An aspartate on a short loop stands out at the edge of a largely apolar helical surface, rich in leucine and isoleucine, on the PBS lyase HEAT-like repeat from Crocosphaera watsonii. This protein is the target of a 79-residue minibinder. All structures and effects described here come from computation, with none measured in the laboratory.

Target sequence: MIYLKQTLFTDDLEICKIIIDLLGNQKCETVRNQSSEILEDFLLSNNPISQEPKIKQKMAVAFGELGNQTAISCLKKLSHDSNKSVKLHAVSGLKKNEH

Starting binder: SEEDIKALKQLIKRIGKAVLELVGKRNGISPKKVDELIREFYELVDGAEPDEEGFNKLAEKLKKMVEELKKMKSEEAEQ

The binder's first helix supplies most of the initial interface. Its Leu11, Ile15, Val19 and Leu22 cover a stretch of the target that includes Leu8, Ile15, Ile18, Ile19 and Leu23. At one end, binder Asp4 hydrogen-bonds to target Thr30, and at the other, binder Arg26 forms a salt bridge with that loop aspartate, Asp12. From the third helix, Ala59 rests against target Thr7. Each step mutates the template, the best binder so far, and is judged against it.

If you make Ala7→Leu/Leu8→Pro/Phe55→Lys in this binder, predicted binding to the target goes down. The binder shifts its pose. Leu7 loses the alanine's faint contact with target Val31, Pro8 grazes target Gln34, and Lys55 lies against target Tyr3. Proline lacks the amide hydrogen that a helix needs and may disturb the first helix, though the three effects cannot be separated. The starting design remains the template.

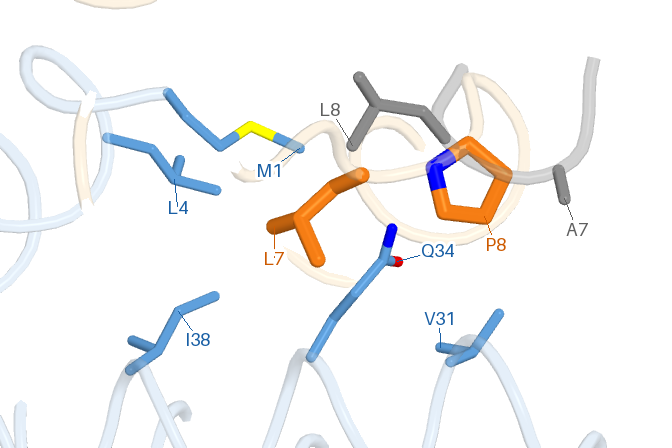
Ala7→Leu and Leu8→Pro near target Val31 and Gln34, with the old binder laid onto the new pose, old side chains in gray, new ones in orange and target residues in blue. The close-ups each come from a single predicted structure, whose polar contacts are dashed; some don't hold up in repeat predictions, and the text doesn't count them.

For the Phe55→Tyr variant, the modelled interface binds about the same. The phenylalanine only brushes target Met1 and Leu4. Tyrosine settles more firmly on Leu4, but binder Arg14 loses contact with target Leu22, so gain and loss may cancel. The mutation is not kept.

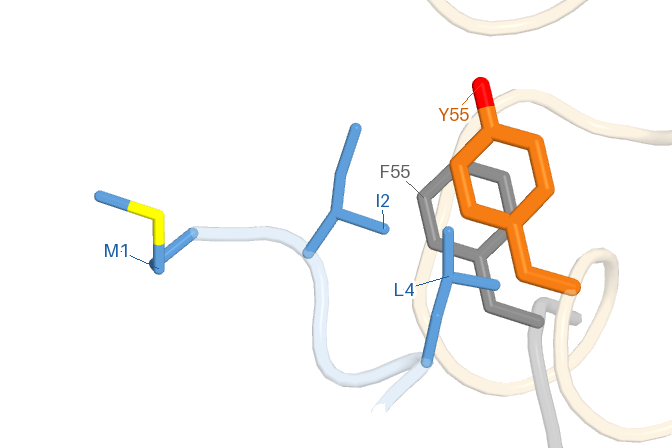
Phe55→Tyr beside target Met1, Ile2 and Leu4.

With Lys63→Trp installed, the design is predicted to be a superior binder. The lysine, on the third helix, has no steady partner. Tryptophan lies against target Leu8, Thr10 and Ile15 and hydrogen-bonds to the backbone of Thr7. An indole pairs a broad apolar face with an NH donor, which appears to suit a spot where aliphatic side chains adjoin an accessible backbone. This variant becomes the template.

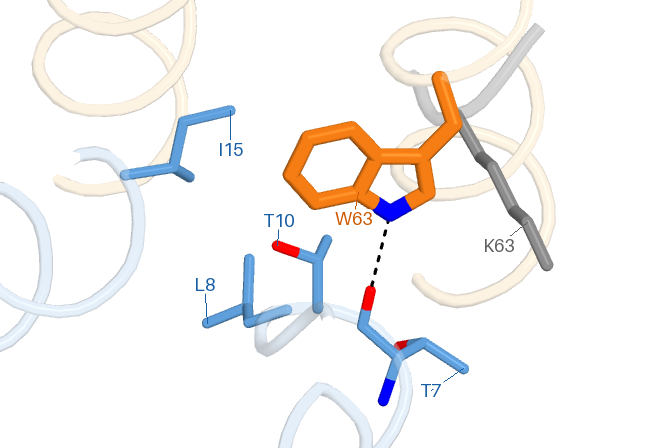
Lys63→Trp among target Thr7, Leu8, Thr10 and Ile15.

The Ile12→Leu form of the binder is expected to grip the target about as tightly. Moving the side chain's branch point costs this first-helix residue its contact with target Leu4, which seems to contribute little. The template retains Ile12.

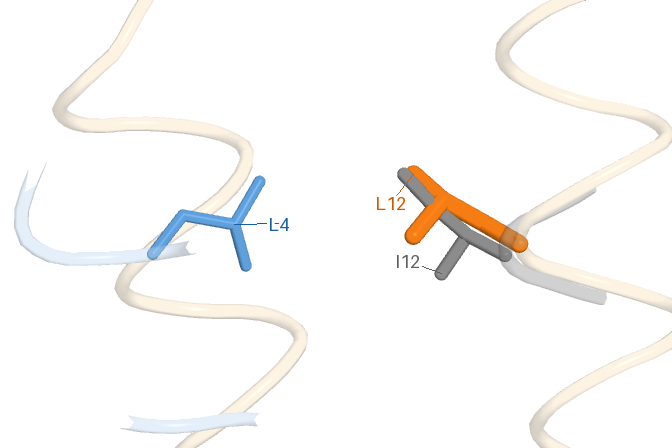
Ile12→Leu next to target Leu4.

If you make Leu8→Val/Glu52→Pro/Phe55→Gln, computed binding stays roughly put. All three positions face the target's N-terminus. Val8 touches target Ile2 as well as Met1, Pro52 takes over the glutamate's contact with Tyr3, and Gln55 hydrogen-bonds to the backbone of Met1 and Tyr3. Hydrogen bonds near an exposed chain end may do little more than replace those to water. None of these mutations is adopted.

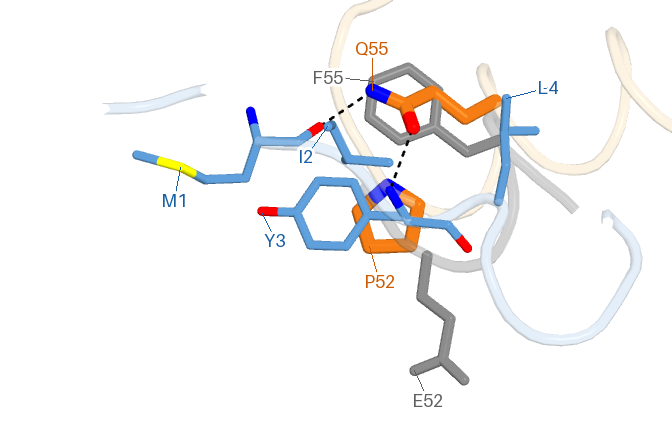
Phe55→Gln and Glu52→Pro along target residues Met1 to Leu4.

For the Ala59→Ile variant, the interface is predicted to bind better. Alanine reaches only target Thr7, whereas isoleucine extends to Leu8 as well, a residue that binder Trp63 also covers from one helical turn away. The larger side chain probably fills out a continuous apolar patch, outweighing the loss of binder Phe55's contact with target Leu4. Ile59 joins the template.

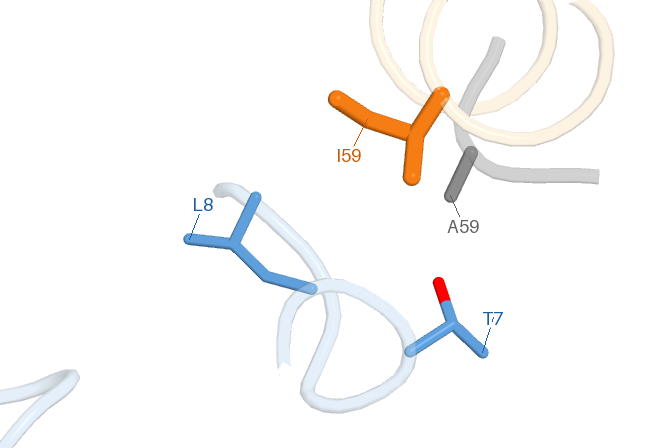
Ala59→Ile against target Thr7 and Leu8.

With Ile5→Val installed, the model gives an essentially equivalent binder. Near the start of the first helix, the isoleucine merely skims target Ile2, and the shorter valine has no lasting contact. Little seems to be at stake, and Ile5 stays.

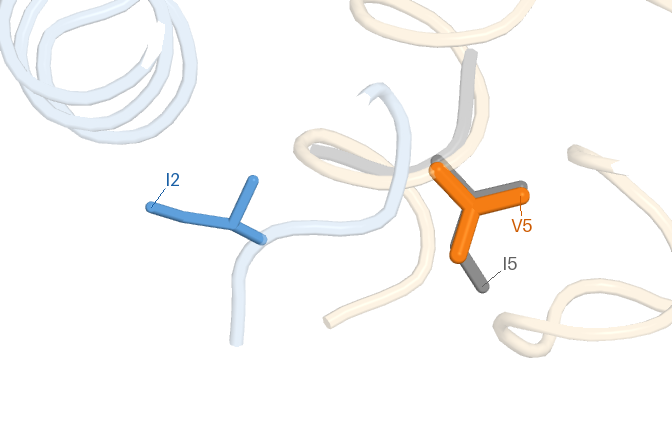
Ile5→Val near target Ile2.

The Ala7→Met form is predicted to grip the target less tightly. Both side chains contact target Cys28, in a loop, and the variant even gains a salt bridge between binder Arg26 and target Glu14. The contacts therefore do not explain the decline, although a long, flexible side chain may be awkward to accommodate where a methyl group suffices. The template keeps its alanine.

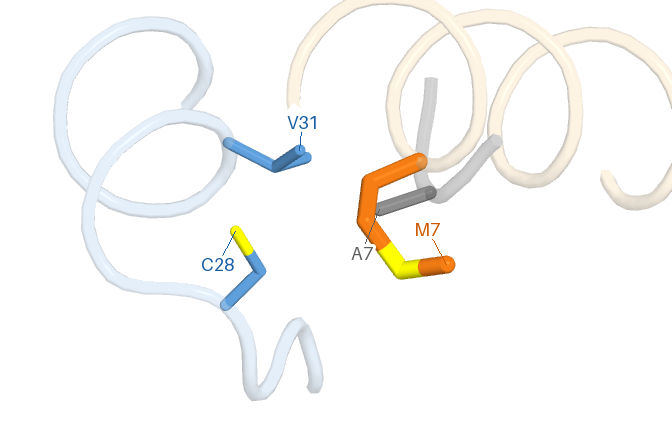
Ala7→Met beside target Cys28 and Val31.

If you make Asp4→Lys/Arg26→Trp/Asn56→Ser, predicted binding falls sharply. Lys4 still touches target Thr30 but loses the hydrogen bond, and Trp26 lies over target Asp12 and Glu14 with no charge to offer them. Ser56, like the asparagine, makes only glancing contacts, while binder Ile15 parts from target Ile19. Losing the polar links at both ends of the first helix is a plausible cause, with each share unknown. The variant is discarded.

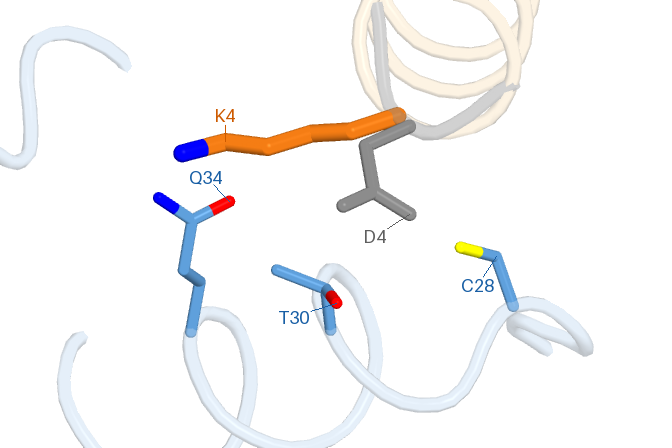
Asp4→Lys near target Cys28, Thr30 and Gln34.

For the Leu8→Arg/Arg14→Phe/Pro50→Arg variant, the modelled interface binds far worse. Arg8 leaves target Ile2 to hydrogen-bond with Gln34, Phe14 keeps the contact with target Leu22, and Arg50, in a binder loop, loses the proline's light touch on target Ile2. These contacts hardly account for so large a drop. A charge near apolar surface or a loosened loop could contribute. The template is unchanged.

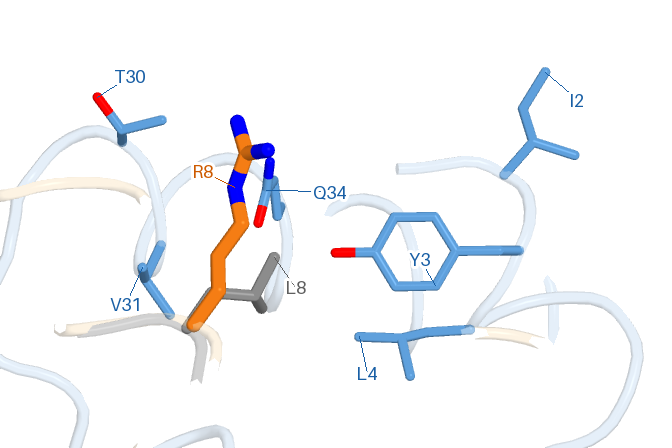
Leu8→Arg with target Ile2, Leu4, Val31 and Gln34.

With Glu52→Asn installed, the binder is expected to be about equivalent. The third-helix asparagine stays on target Tyr3 and also reaches Ile2. Neither the lost charge nor the added contact appears to matter much, and Glu52 is retained.

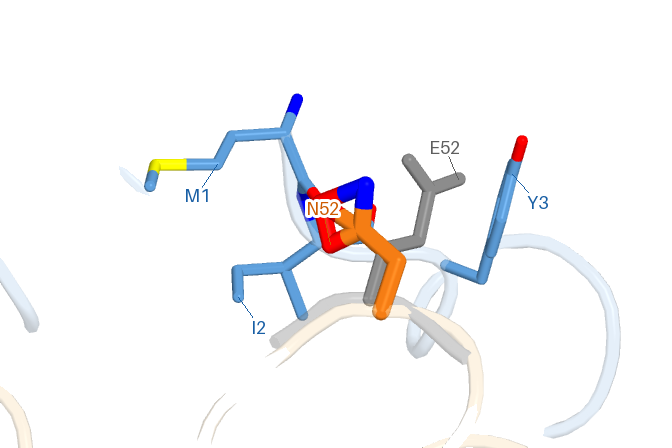
Glu52→Asn beside target Met1, Ile2 and Tyr3.

The Leu8→Met/Arg14→Asn/Phe55→Tyr form is computed to grip the target more tightly. Position 8 moves from target Ile2 to Val31, the smaller, neutral Asn14 maintains the contact with target Leu22, and position 55 trades target Ile2 for a slight touch on Leu4. The tyrosine made little difference alone on an earlier template, but the gain cannot be assigned to any one mutation. All three enter the template.

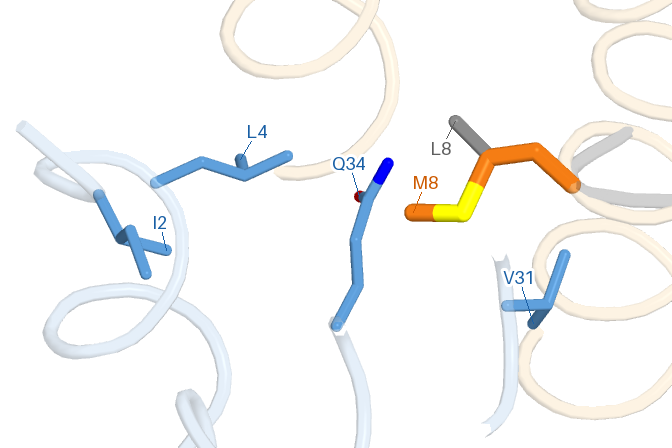
Leu8→Met amid target Ile2, Leu4, Val31 and Gln34.

If you make Leu11→Gln, predicted binding goes down. The leucine sits in the middle of the first helix, against target Leu22, Leu23 and Gln26. Glutamine gives up both leucines, touching Gln26 and Val31 and hydrogen-bonding to Ser35. Binder Asn14 and Ile15 also lose apolar contacts, although others form farther away. A hydrogen bond seems a poor exchange for buried hydrocarbon here, and Leu11 stays.

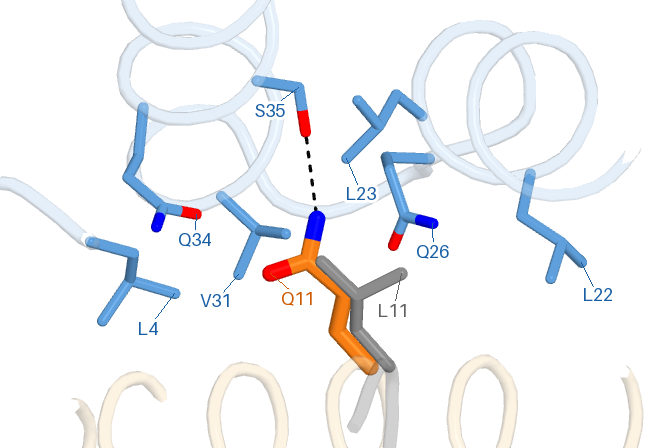
Leu11→Gln among target Leu22, Leu23, Gln26, Val31 and Ser35.

For the Asn56→His variant, the computed interface binds much the same. On the third helix, the imidazole ring makes fuller contact with target Tyr3 and Thr7 than the asparagine does. That brings no evident benefit, and the mutation is set aside.

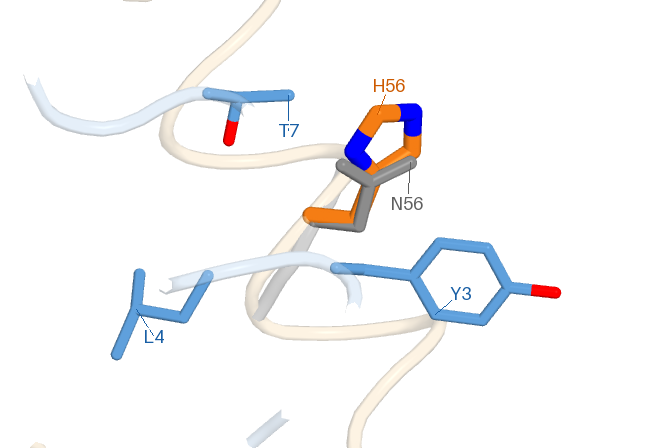
Asn56→His near target Tyr3, Leu4 and Thr7.

With Leu11→Asn/Arg26→Tyr/Trp63→His installed, the prediction is a far inferior binder. No reliable placement on the target emerges, so new contacts cannot be described. The mutations remove the leucine that covers target Leu22 and Leu23, the charge that pairs with target Asp12, and the indole that spans target Leu8, Thr10 and Ile15. Too little may remain to hold the binder in position, and the template stands.

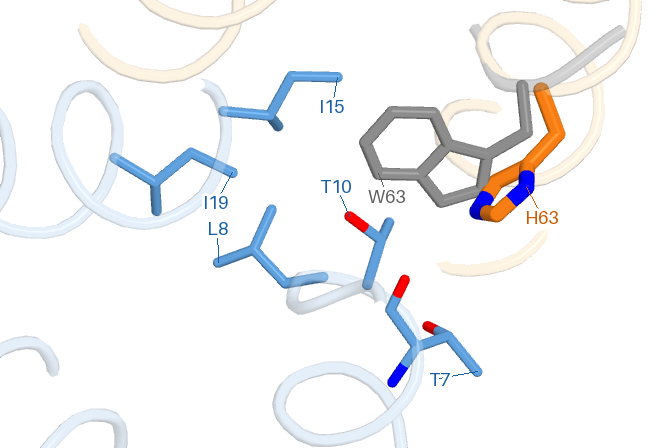
Trp63→His near target Thr7, Leu8, Thr10 and Ile15, with the variant laid onto the earlier design's pose.

The Ala7→Leu/Arg26→Gln/Glu52→Ile form is expected to grip the target much less tightly. Leu7 meets target Val31 instead of Cys28, Gln26 gives up the Asp12 salt bridge and only grazes target Glu14, and Ile52 stays on target Tyr3. Binder Asp4 also loses its hydrogen bond to target Thr30, and binder Leu11 its contact with target Leu22. Bulk at position 7 and lost charge at 26 are both suspects, given the earlier steps. Nothing is carried forward.

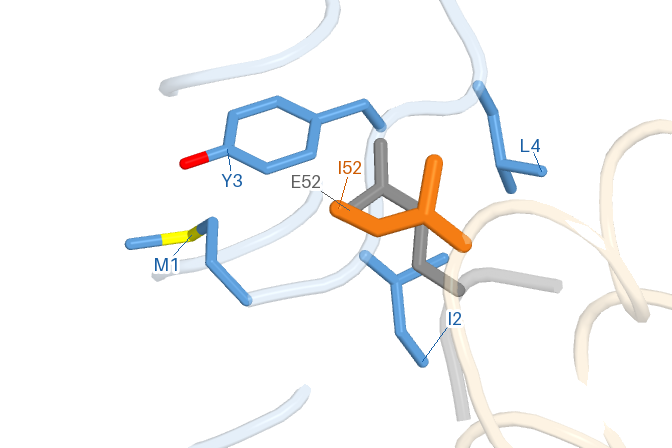
Glu52→Ile alongside target residues Met1 to Leu4.

If you make Met8→Ala, modelled binding stays about level. The alanine touches target Ile2 in place of Val31, and binder Ile59 loses contact with target Thr7. This suggests that the methionine's reach is dispensable, although the template retains it.

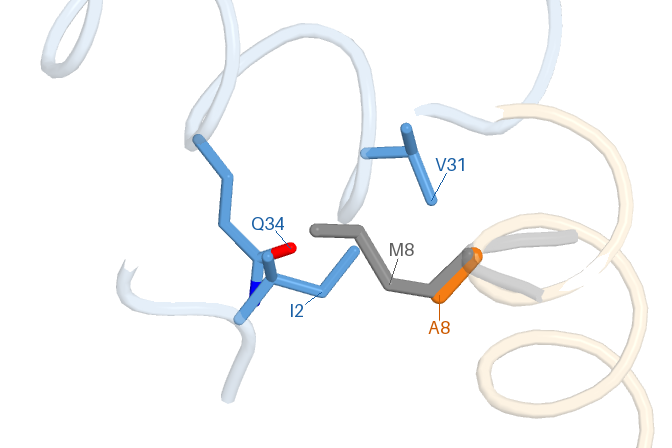
Met8→Ala with target Ile2, Val31 and Gln34.

For the Tyr55→Trp variant, the interface is predicted to bind about equally well. The larger ring turns a marginal contact with target Leu4 into a fuller one, but extra coverage near the target's N-terminus again seems to earn little. Tyr55 stays.

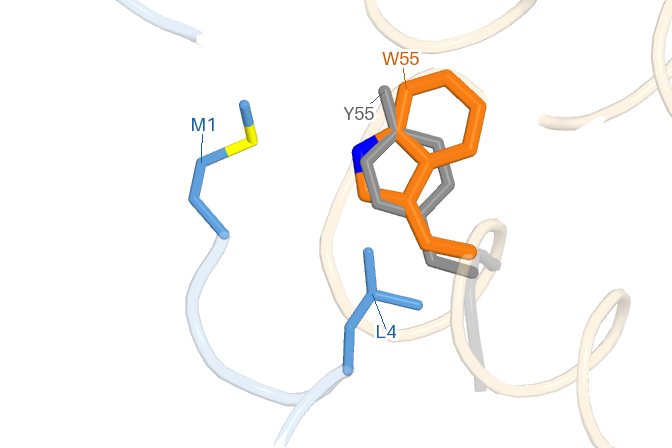
Tyr55→Trp beside target Met1 and Leu4.

The best design carries Leu8→Met/Arg14→Asn/Phe55→Tyr/Ala59→Ile/Lys63→Trp. It is predicted to bind far better than the starting design, and its interface is modelled with confidence.

Final binder: SEEDIKAMKQLIKNIGKAVLELVGKRNGISPKKVDELIREFYELVDGAEPDEEGYNKLIEKLWKMVEELKKMKSEEAEQ

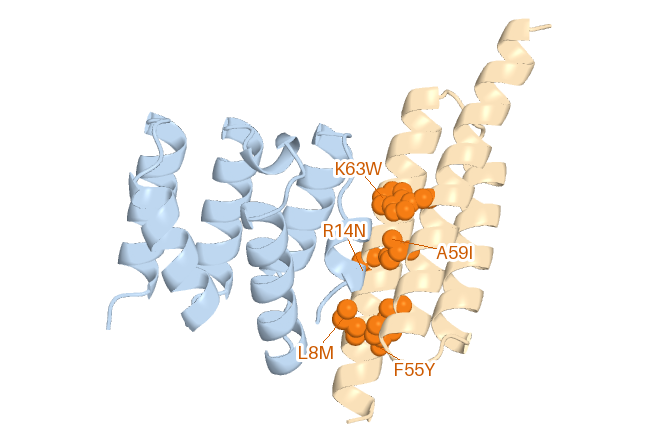
The whole final complex, with the target in pale blue, the binder in pale orange and side chains that differ from the start as orange spheres.

The predictions favor a continuous apolar core. On the binder's first helix, Leu11 covers target Leu22 and Leu23, while Ile15, Val19 and Leu22 continue over target Leu8, Ile19, Ile15 and Ile18. On the third helix, a branched aliphatic residue at 59 and a tryptophan at 63 enclose target Leu8, with the indole also bonding to the backbone of target Thr7. They also favor keeping Asp4 opposite target Thr30 and Arg26 opposite target Asp12, although these two were changed only alongside other mutations.

Binder positions 5, 12, 52, 55 and 56, which face the target's N-terminal residues, tolerate the single substitutions tried without predicted gain, and position 8 accepts a side chain as small as alanine. The changes to avoid, by these predictions, are a polar residue at 11, a bulky one at 7 near target Cys28 and, less certainly, loss of the positive charge at 26 or a proline within the first helix.